# A helical minibinder against NusB

The starting design is a 76-residue helical minibinder that lays its second and third helices against a largely helical face of the transcription antitermination protein NusB, from an unclassified Armatimonadota bacterium.

Target: MSKSSAPEPSGAPEETAPPIASRRDAREAAYQAMYAVAVGHRSPTEVLRELKEVTNFEAKTWAFLTDLVHGTASDADRWDACFSGHLTEAWPLERLGATDRNALRMACYELWALEDMPPKVTISEYVHLAQRFGSKESGRFVHGILATVLRNSPKANWTPPTDMPGGEQSDVPLEPEETAPEPGTVRPEPSAPVWVLRHDDEEDS

Starting binder: MSKEELAERIREEMEEQAEKVIENGEPSDESIDRIYVDIRQKFRPPIGSNEDNILILYEIFEDVFGDYYIDRFLKE

In silico complex, binder last:
């Protein structure tokens, strides 16, 4: 085994490794592609072709990945409209870094376009991506905005389809049991478009 | 609609849109990416979140725009 073909966790293929079939890995790769689109001013199609050369996704998983990128990037203004009304004056759309903005955009795309995707899964996945690639405050911020977006989305009263297997379920509640936490708490479900607090705990790491 | 009928209709529409982009002198990454989204929306009830139908959309998109797209857009 040489190091020459042992690429990084970007899903680059090992010589005999099976193709990636994980939606989580597809979301992460799509999220990184969206970052390249945003900061490199490159087209989704150009970025996706480069990504395909260095990754090995199963066909359906790759199709899911590209669908996220195209659906998010080509209608970015539409997705911005879904969440920007919930931003505070302190955090207007122009102040969001690409990592937070793209997490919000991609989540909105899933909430509106992927009707059978459980919203708990969508929110959890993009909160985690924002946590890993954004600032310490990004996960809490993204979660707070998406909880409010969900209540105004087509999935406000979402239930699983009857023919959906129970394989991708989350134990994390989407709604708070009480009214939303105060601004600046570490609660994952905000109640209002008010956004506060950074770096208050390390257990989010 | 069967998957075969869906695929046939998606291809017909996508090839028609591709011809229009070329005829109008508008081939660009943006116009190609727009075709993907517009077709996805046109066939939304069958495509939506269905991964088999998303795969059908993707495969046709790559077939219509794959080498053509590389030759026309990525060489710029």
């Amino acid at each position: 085994m040489s190091k020459s073909s042992a690429p990084e966790p970007s899903g680059a293929p090992e010589e005999t490794a099976p193709p990636i079939a994980s939606r989580r890995d597809a979301r992460e790769a799509a999220y990184q592609a969206m970052y390249a689109v945003a900061v490199g001013h490159r087209s989704p199609t150009e970025v996706l072709r480069e990504l395909k050369e260095v990754t090995n996704f199963e066909a359906k998983t790759w199709a899911f990945l590209t669908d996220l990128v195209h659906g998010t990037a080509s209608d970015a203004d539409r997705w911005d409209a879904c969440f920007s009304g919930h931003l505070t004056e302190a955090w207007p759309l122009e102040r969001l870094g690409a990592t937070d903005r793209n997490a919000l955009r991609m989540a909105c795309y899933e909430l509106w376009a992927l009707e059978d995707m459980p919203p708990k899964v969508t929110i959890s996945e993009y909160v985690h991506l924002a946590q890993r690639f954004g600032s310490k405050e990004s996960g809490r911020f993204v979660h707070g905005i998406l909880a409010t977006v969900l209540r105004n989305s087509p999935k406000a009263n979402w239930t699983p389809p009857t023919d959906m297997p129970g394989g991708e379920q989350s134990d994390v509640p989407l709604e708070p049991e009480e009214t939303a936490p105060e601004p600046g708490t570490v609660r994952p479900e905000p109640s209002a478009p008010v956004w506060v607090l950074r770096h208050d705990d390390e257990e989010d790491s | 609609m069967s998957k075969e009928e869906l695929a046939e209709r998606i291809r017909e529409e996508m090839e028609e849109q591709a011809e229009k982009v070329i005829e109008n002198g508008e081939p660009s990454d943006e116009s190609i990416d727009r075709i993907y989204v517009d077709i996805r929306q046109k066939f939304r009830p069958p495509i939506g979140s269905n991964e088999d139908n998303i795969l059908i959309l993707y495969e046709i998109f790559e077939d219509v725009f794959g080498d053509y797209y590389i030759d026309r857009f990525l060489k710029e």

Binder helix 2 runs from target Ser43 to Ser74, with binder Tyr36 and Arg40 converging on target Asp67. Helix 3 covers target Ala59 to Thr66, flanked by salt bridges. None of these binders has been made or tested, and all structures and outcomes are computed. Each variant is compared with the reference, the best design so far.

## Helix 2 and the following loop

The first variant has glutamate in place of Asp29, leucine in place of Arg40, and alanines in place of Gln41 and Leu74. It is predicted to bind far more loosely, with no reliable placement. Leucine cannot reproduce Arg40's salt bridge to target Asp67 or hydrogen bond to target Tyr109, a plausible cause among several.

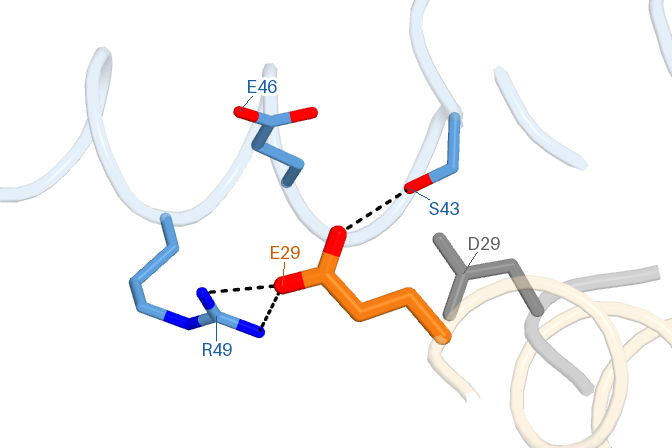
Glutamate replaces Asp29 near target Ser43, Glu46 and Arg49, with the old side chain gray, the new orange and target residues blue. The close-ups each come from a single predicted structure, whose polar contacts are dashed; only those that persist from model to model count as bonds in the text.

Putting lysine in place of Gly48, threonine in place of Ser49 and tryptophan in place of Glu62 is predicted to strongly disfavor complex formation. No dependable arrangement emerges. Tryptophan cannot keep Glu62's salt bridge to target Arg49, and the loop substitutions may disturb Ser49's hydrogen bonds to target Glu115 and Asp116.

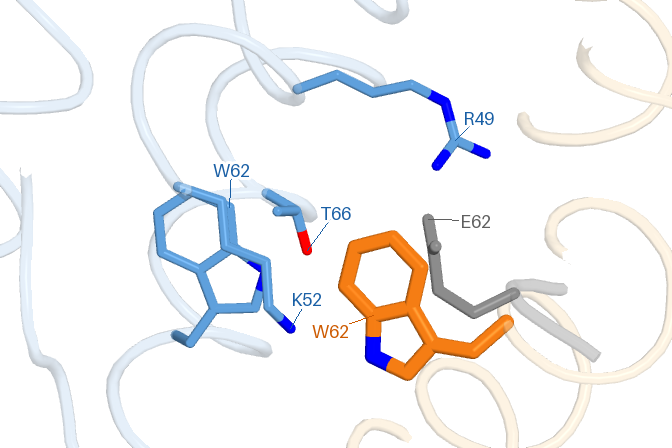
Tryptophan replaces Glu62, overlaid on the earlier pose beside target Arg49, Lys52 and Trp62.

With glutamine in place of Arg40 and asparagines in place of Glu51 and Leu74, the binder is expected to bind much less readily. Its position is again uncertain. Neutral amides remove the charges that paired with target Asp67 and Arg23, which may explain the loss.

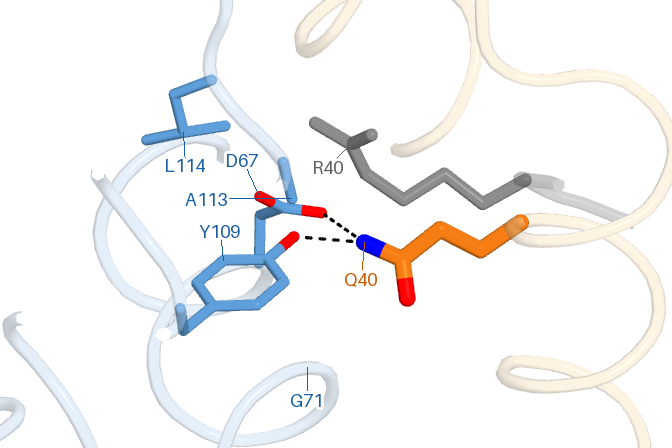
Glutamine replaces Arg40 near target Asp67 and Tyr109.

Under proline in place of Asp29, alanine in place of Val37 and tyrosine in place of Arg40, predicted binding is about unchanged. The binder shifts: Tyr40 hydrogen-bonds to target Asp67 and lies against His70 and Gly71, while Pro29 meets target Thr45 and Glu46. These gains may offset the lost salt bridges to target Asp67 and Asp75. The starting design remains the reference.

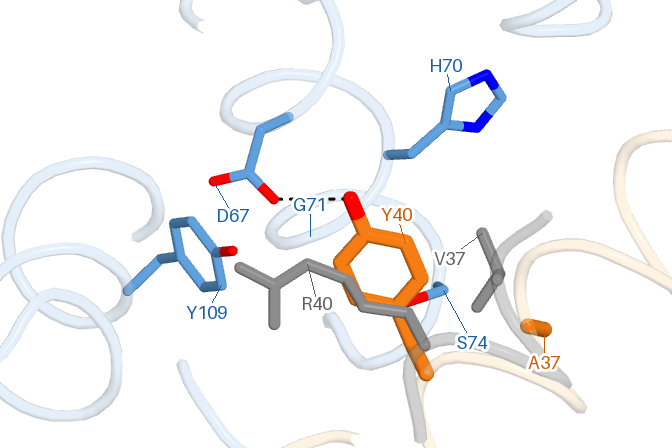
Tyrosine replaces Arg40 and alanine replaces Val37 near target Asp67, His70 and Ser74, with the old binder overlaid on the new pose.

## The faces of helices 2 and 3

A variant with tyrosine in place of Asp29, proline in place of Val37, phenylalanine in place of Leu55 and histidine in place of Tyr58 is predicted to bind more tightly. Tyr29 covers target Ser43, Thr45 and Glu46, removing a negative charge beside that glutamate, and binder Asp33 gains hydrogen bonds nearby. This may outweigh Tyr58's lost hydrogen bonds to target Lys52 and Trp62, though no substitution is isolated. All four enter the new reference.

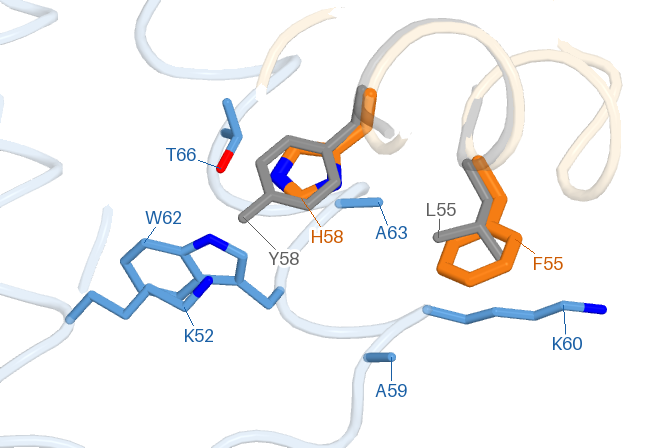
Histidine replaces Tyr58 and phenylalanine replaces Leu55 beside target Lys60, Trp62 and Ala63.

Introducing serine in place of Pro45, tyrosine in place of His58 and leucine in place of Phe65 likely leaves complex formation much as it was. Tyr58 regains its hydrogen bond to target Trp62, while the other two positions make little contact. That bond seems to add little, and the reference stands.

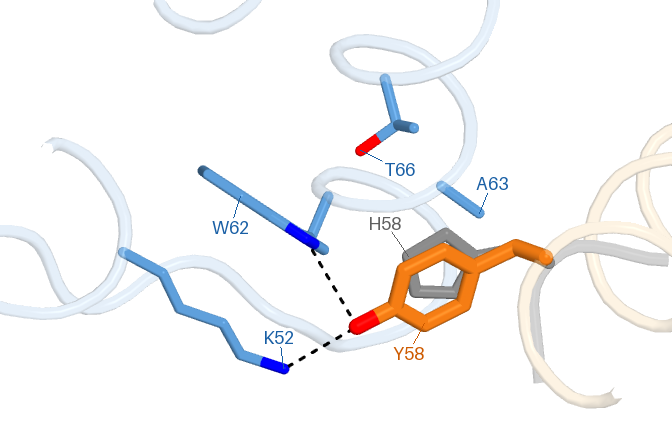
Tyrosine replaces His58 beside target Trp62, Ala63 and Thr66.

Given phenylalanine in place of Ile32 and asparagines in place of Tyr36 and Arg44, the modelled binder engages far less readily. Asn36 still touches target His70 but no longer reaches target Asp67. The other two positions had little contact to lose, pointing tentatively to the tyrosine.

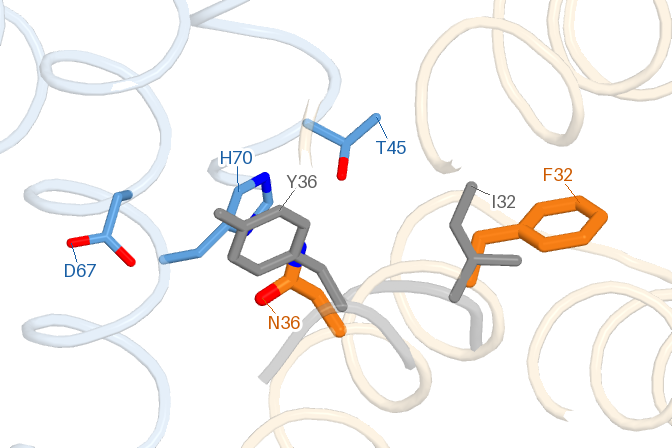
Asparagine replaces Tyr36 and phenylalanine replaces Ile32 near target Thr45, Asp67 and His70.

With tryptophans in place of Tyr36 and Phe65, phenylalanine in place of Pro37 and leucine in place of Asp52, the predicted interaction is heavily disfavored. The binder moves, and Trp36 also keeps target His70 but loses Asp67, suggesting that a ring alone cannot substitute for tyrosine. Leu52 additionally forfeits the salt bridge to target Lys60.

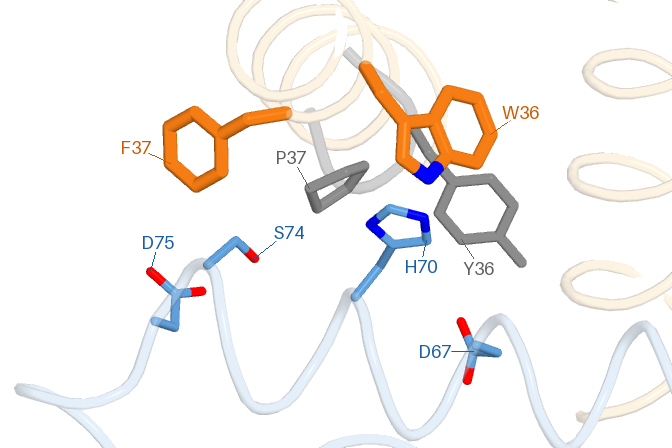
Tryptophan replaces Tyr36 and phenylalanine replaces Pro37 near target Asp67, His70 and Ser74.

A binder carrying serine in place of Pro45, leucine in place of Gly48 and valine in place of His58 is computed to bind more tightly. Neither loop residue makes lasting contact. Val58 rests against target Ala63 and Thr66 and leaves Trp62, which now hydrogen-bonds to binder Glu62. Binder Ile54 and Phe55 also reach target Ala63, so the compact valine may let helix 3 seat better, although the loop could contribute. This becomes the reference.

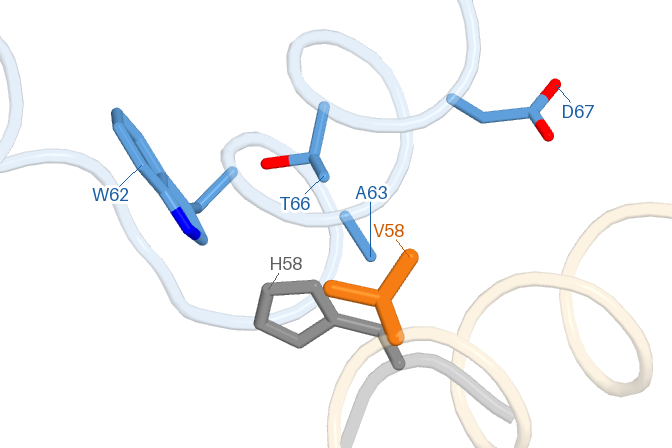
Valine replaces His58 beside target Trp62, Ala63 and Thr66.

## Helices 3 and 4 and the charged rim

Placing valine instead of Glu59, leucine instead of Glu62 and tryptophan instead of Ile70 is expected to sharply disfavor complex formation. Leu62 only grazes target Lys52 and Trp62, where glutamate made a salt bridge and a hydrogen bond. Trp70 still meets target Arg49, but binder Asp67 loses its bridge there. These polar partners appear poorly served by hydrophobic replacements.

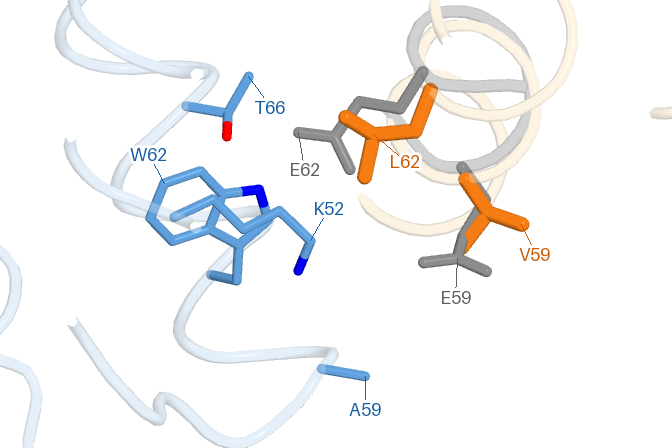
Leucine replaces Glu62 and valine replaces Glu59 near target Lys52, Ala59 and Trp62.

With glutamate in place of Ser49, valine in place of Phe61 and threonine in place of Asp71, binding is predicted to occur much less readily. Val61 falls short of target His70, which the phenyl ring touched, and Thr71 gives up a salt bridge to target Arg49. Either loss could matter.

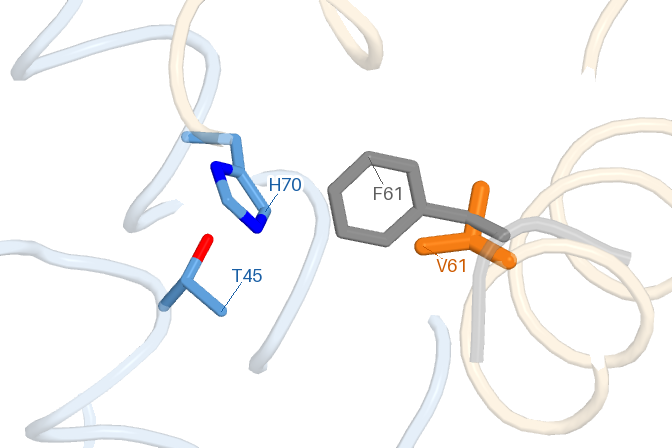
Valine replaces Phe61 near target Thr45 and His70.

Under phenylalanines in place of Tyr29 and Ile70 and asparagine in place of Asp52, the modelled interaction is disfavored. Both rings retain their predecessors' contacts. Asn52 trades the salt bridge to target Lys60 for a hydrogen bond to target Arg23, and binder Phe55 leaves target Ala59 and Ala63, suggesting a less secure helix 3.

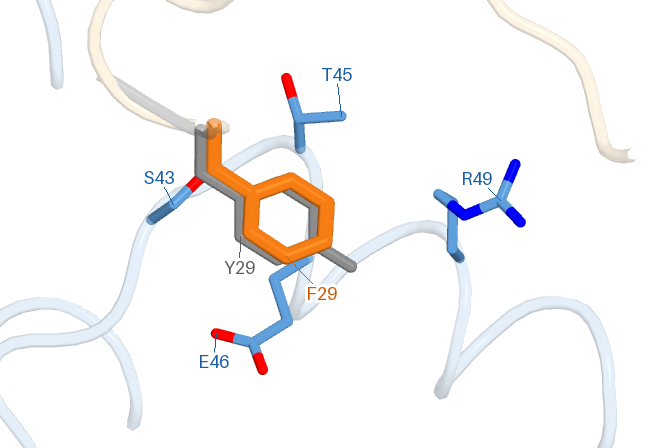
Phenylalanine replaces Tyr29 beside target Ser43, Thr45 and Glu46.

The variant with asparagine in place of Tyr29, arginine in place of Glu51 and lysine in place of Glu62 is predicted to bind far more loosely. It has no trustworthy placement. Positive charges replace the partners of target Arg23 and Lys52, so repulsion is a reasonable inference, perhaps compounded by the missing ring.

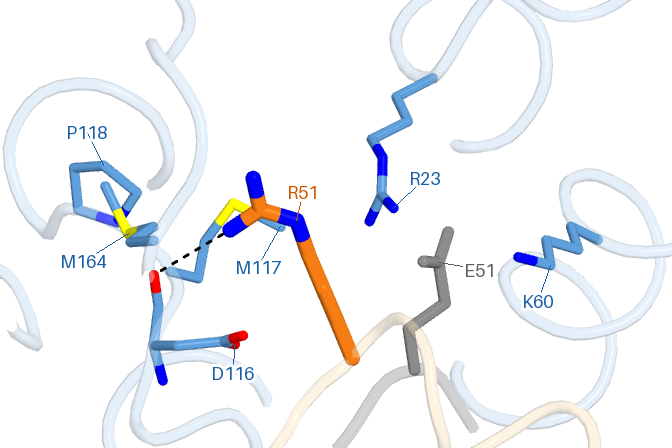
Arginine replaces Glu51 near target Arg23 and Lys60.

## Helix 2 and its neighbors

Substituting threonine in place of Ile32, histidine in place of Arg40 and glutamate in place of binder Asp67 likely disfavors complex formation severely. His40 hydrogen-bonds to target Asp67 but lacks arginine's salt bridge and its reach to target Tyr109 and the Ala113 backbone. Thr32 scarcely meets target Thr45, and Glu67 loses target Arg49, so the cost may be shared.

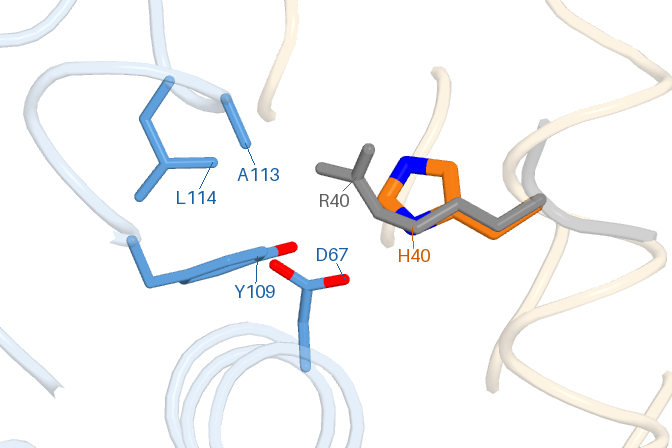
Histidine replaces Arg40 near target Asp67, Tyr109 and Ala113.

With histidine in place of Tyr29, phenylalanine in place of Ile32 and aspartates in place of Glu59 and Glu62, the binder is expected to bind less readily. Asp62 preserves the bonds to target Lys52 and Trp62, and His29 stays by target Thr45 and Glu46. Phe32, however, only brushes Thr45, and binder Asp67 loses target Arg49, offering a partial explanation.

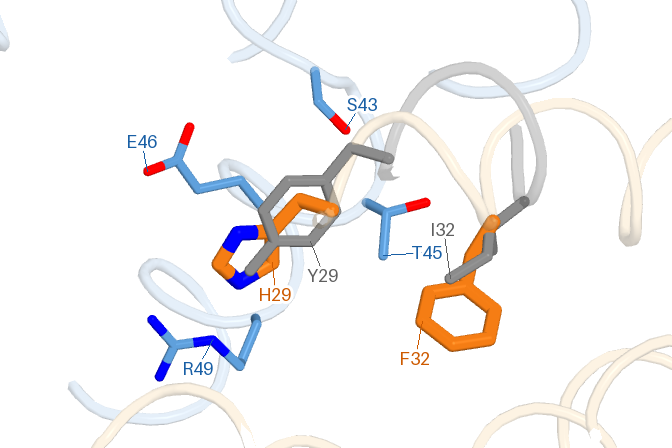
Histidine replaces Tyr29 and phenylalanine replaces Ile32 near target Ser43, Thr45 and Glu46.

Under asparagine in place of Asp33, arginines in place of Asn50 and Glu59, and tryptophan in place of Phe55, the computed interaction is strongly disfavored. Asn33 abandons the hydrogen bonds to target Ser43 and Thr45, and binder Tyr29 loses target Thr45 and Glu46, which may loosen helix 2. Arg50 pairs with target Asp116 but approaches the like-charged target Arg23. Trp55 keeps the phenylalanine's contacts.

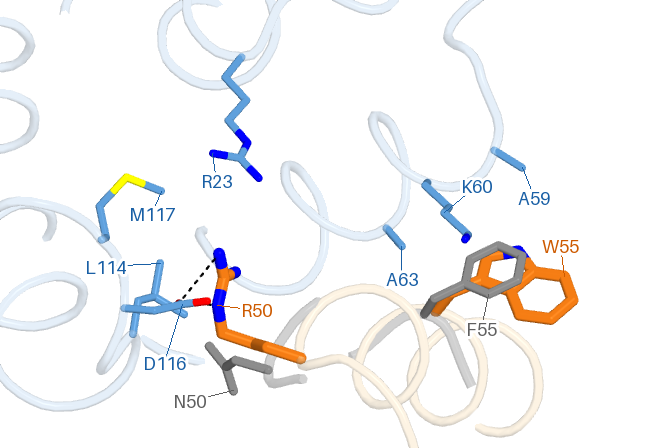
Arginine replaces Asn50 and tryptophan replaces Phe55 near target Arg23, Lys60 and Asp116.

## The whole interface

The best design comes from the ninth variant and is predicted to bind far better than the start, with a confidently modelled interface. It carries Tyr29, Pro37, Ser45, Leu48, Phe55 and Val58.

Final binder: MSKEELAERIREEMEEQAEKVIENGEPSYESIDRIYPDIRQKFRSPILSNEDNIFILVEIFEDVFGDYYIDRFLKE

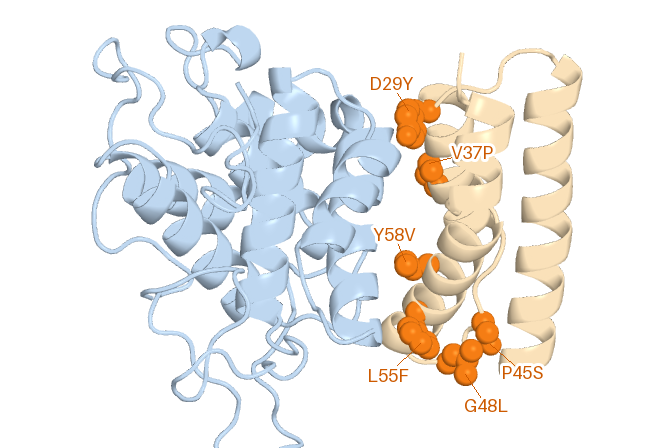
The final complex shows the target in pale blue, the binder in pale orange and side chains differing from the start as orange spheres.

Because substitutions came in groups, individual preferences remain inferences. On binder helix 2, the predictions favor Tyr29 and Ile32 against target Thr45, Asp33 hydrogen-bonded to target Ser43 and Thr45, and Tyr36 and Arg40 meeting target Asp67. Tyrosine at 40 is tolerated in one shifted pose.

On helix 3, they favor hydrophobic Ile54, Phe55 and compact Val58 around target Ala63, with Phe61 against target His70. The target's basic rim calls for acidic binder residues: Glu51 for Arg23, Asp52 for Lys60, Glu62 for Lys52, and Asp67 and Asp71 for Arg49. The predictions argue against neutralizing or reversing those charges, replacing Asp33 or Tyr36, or shortening Arg40 or Phe61.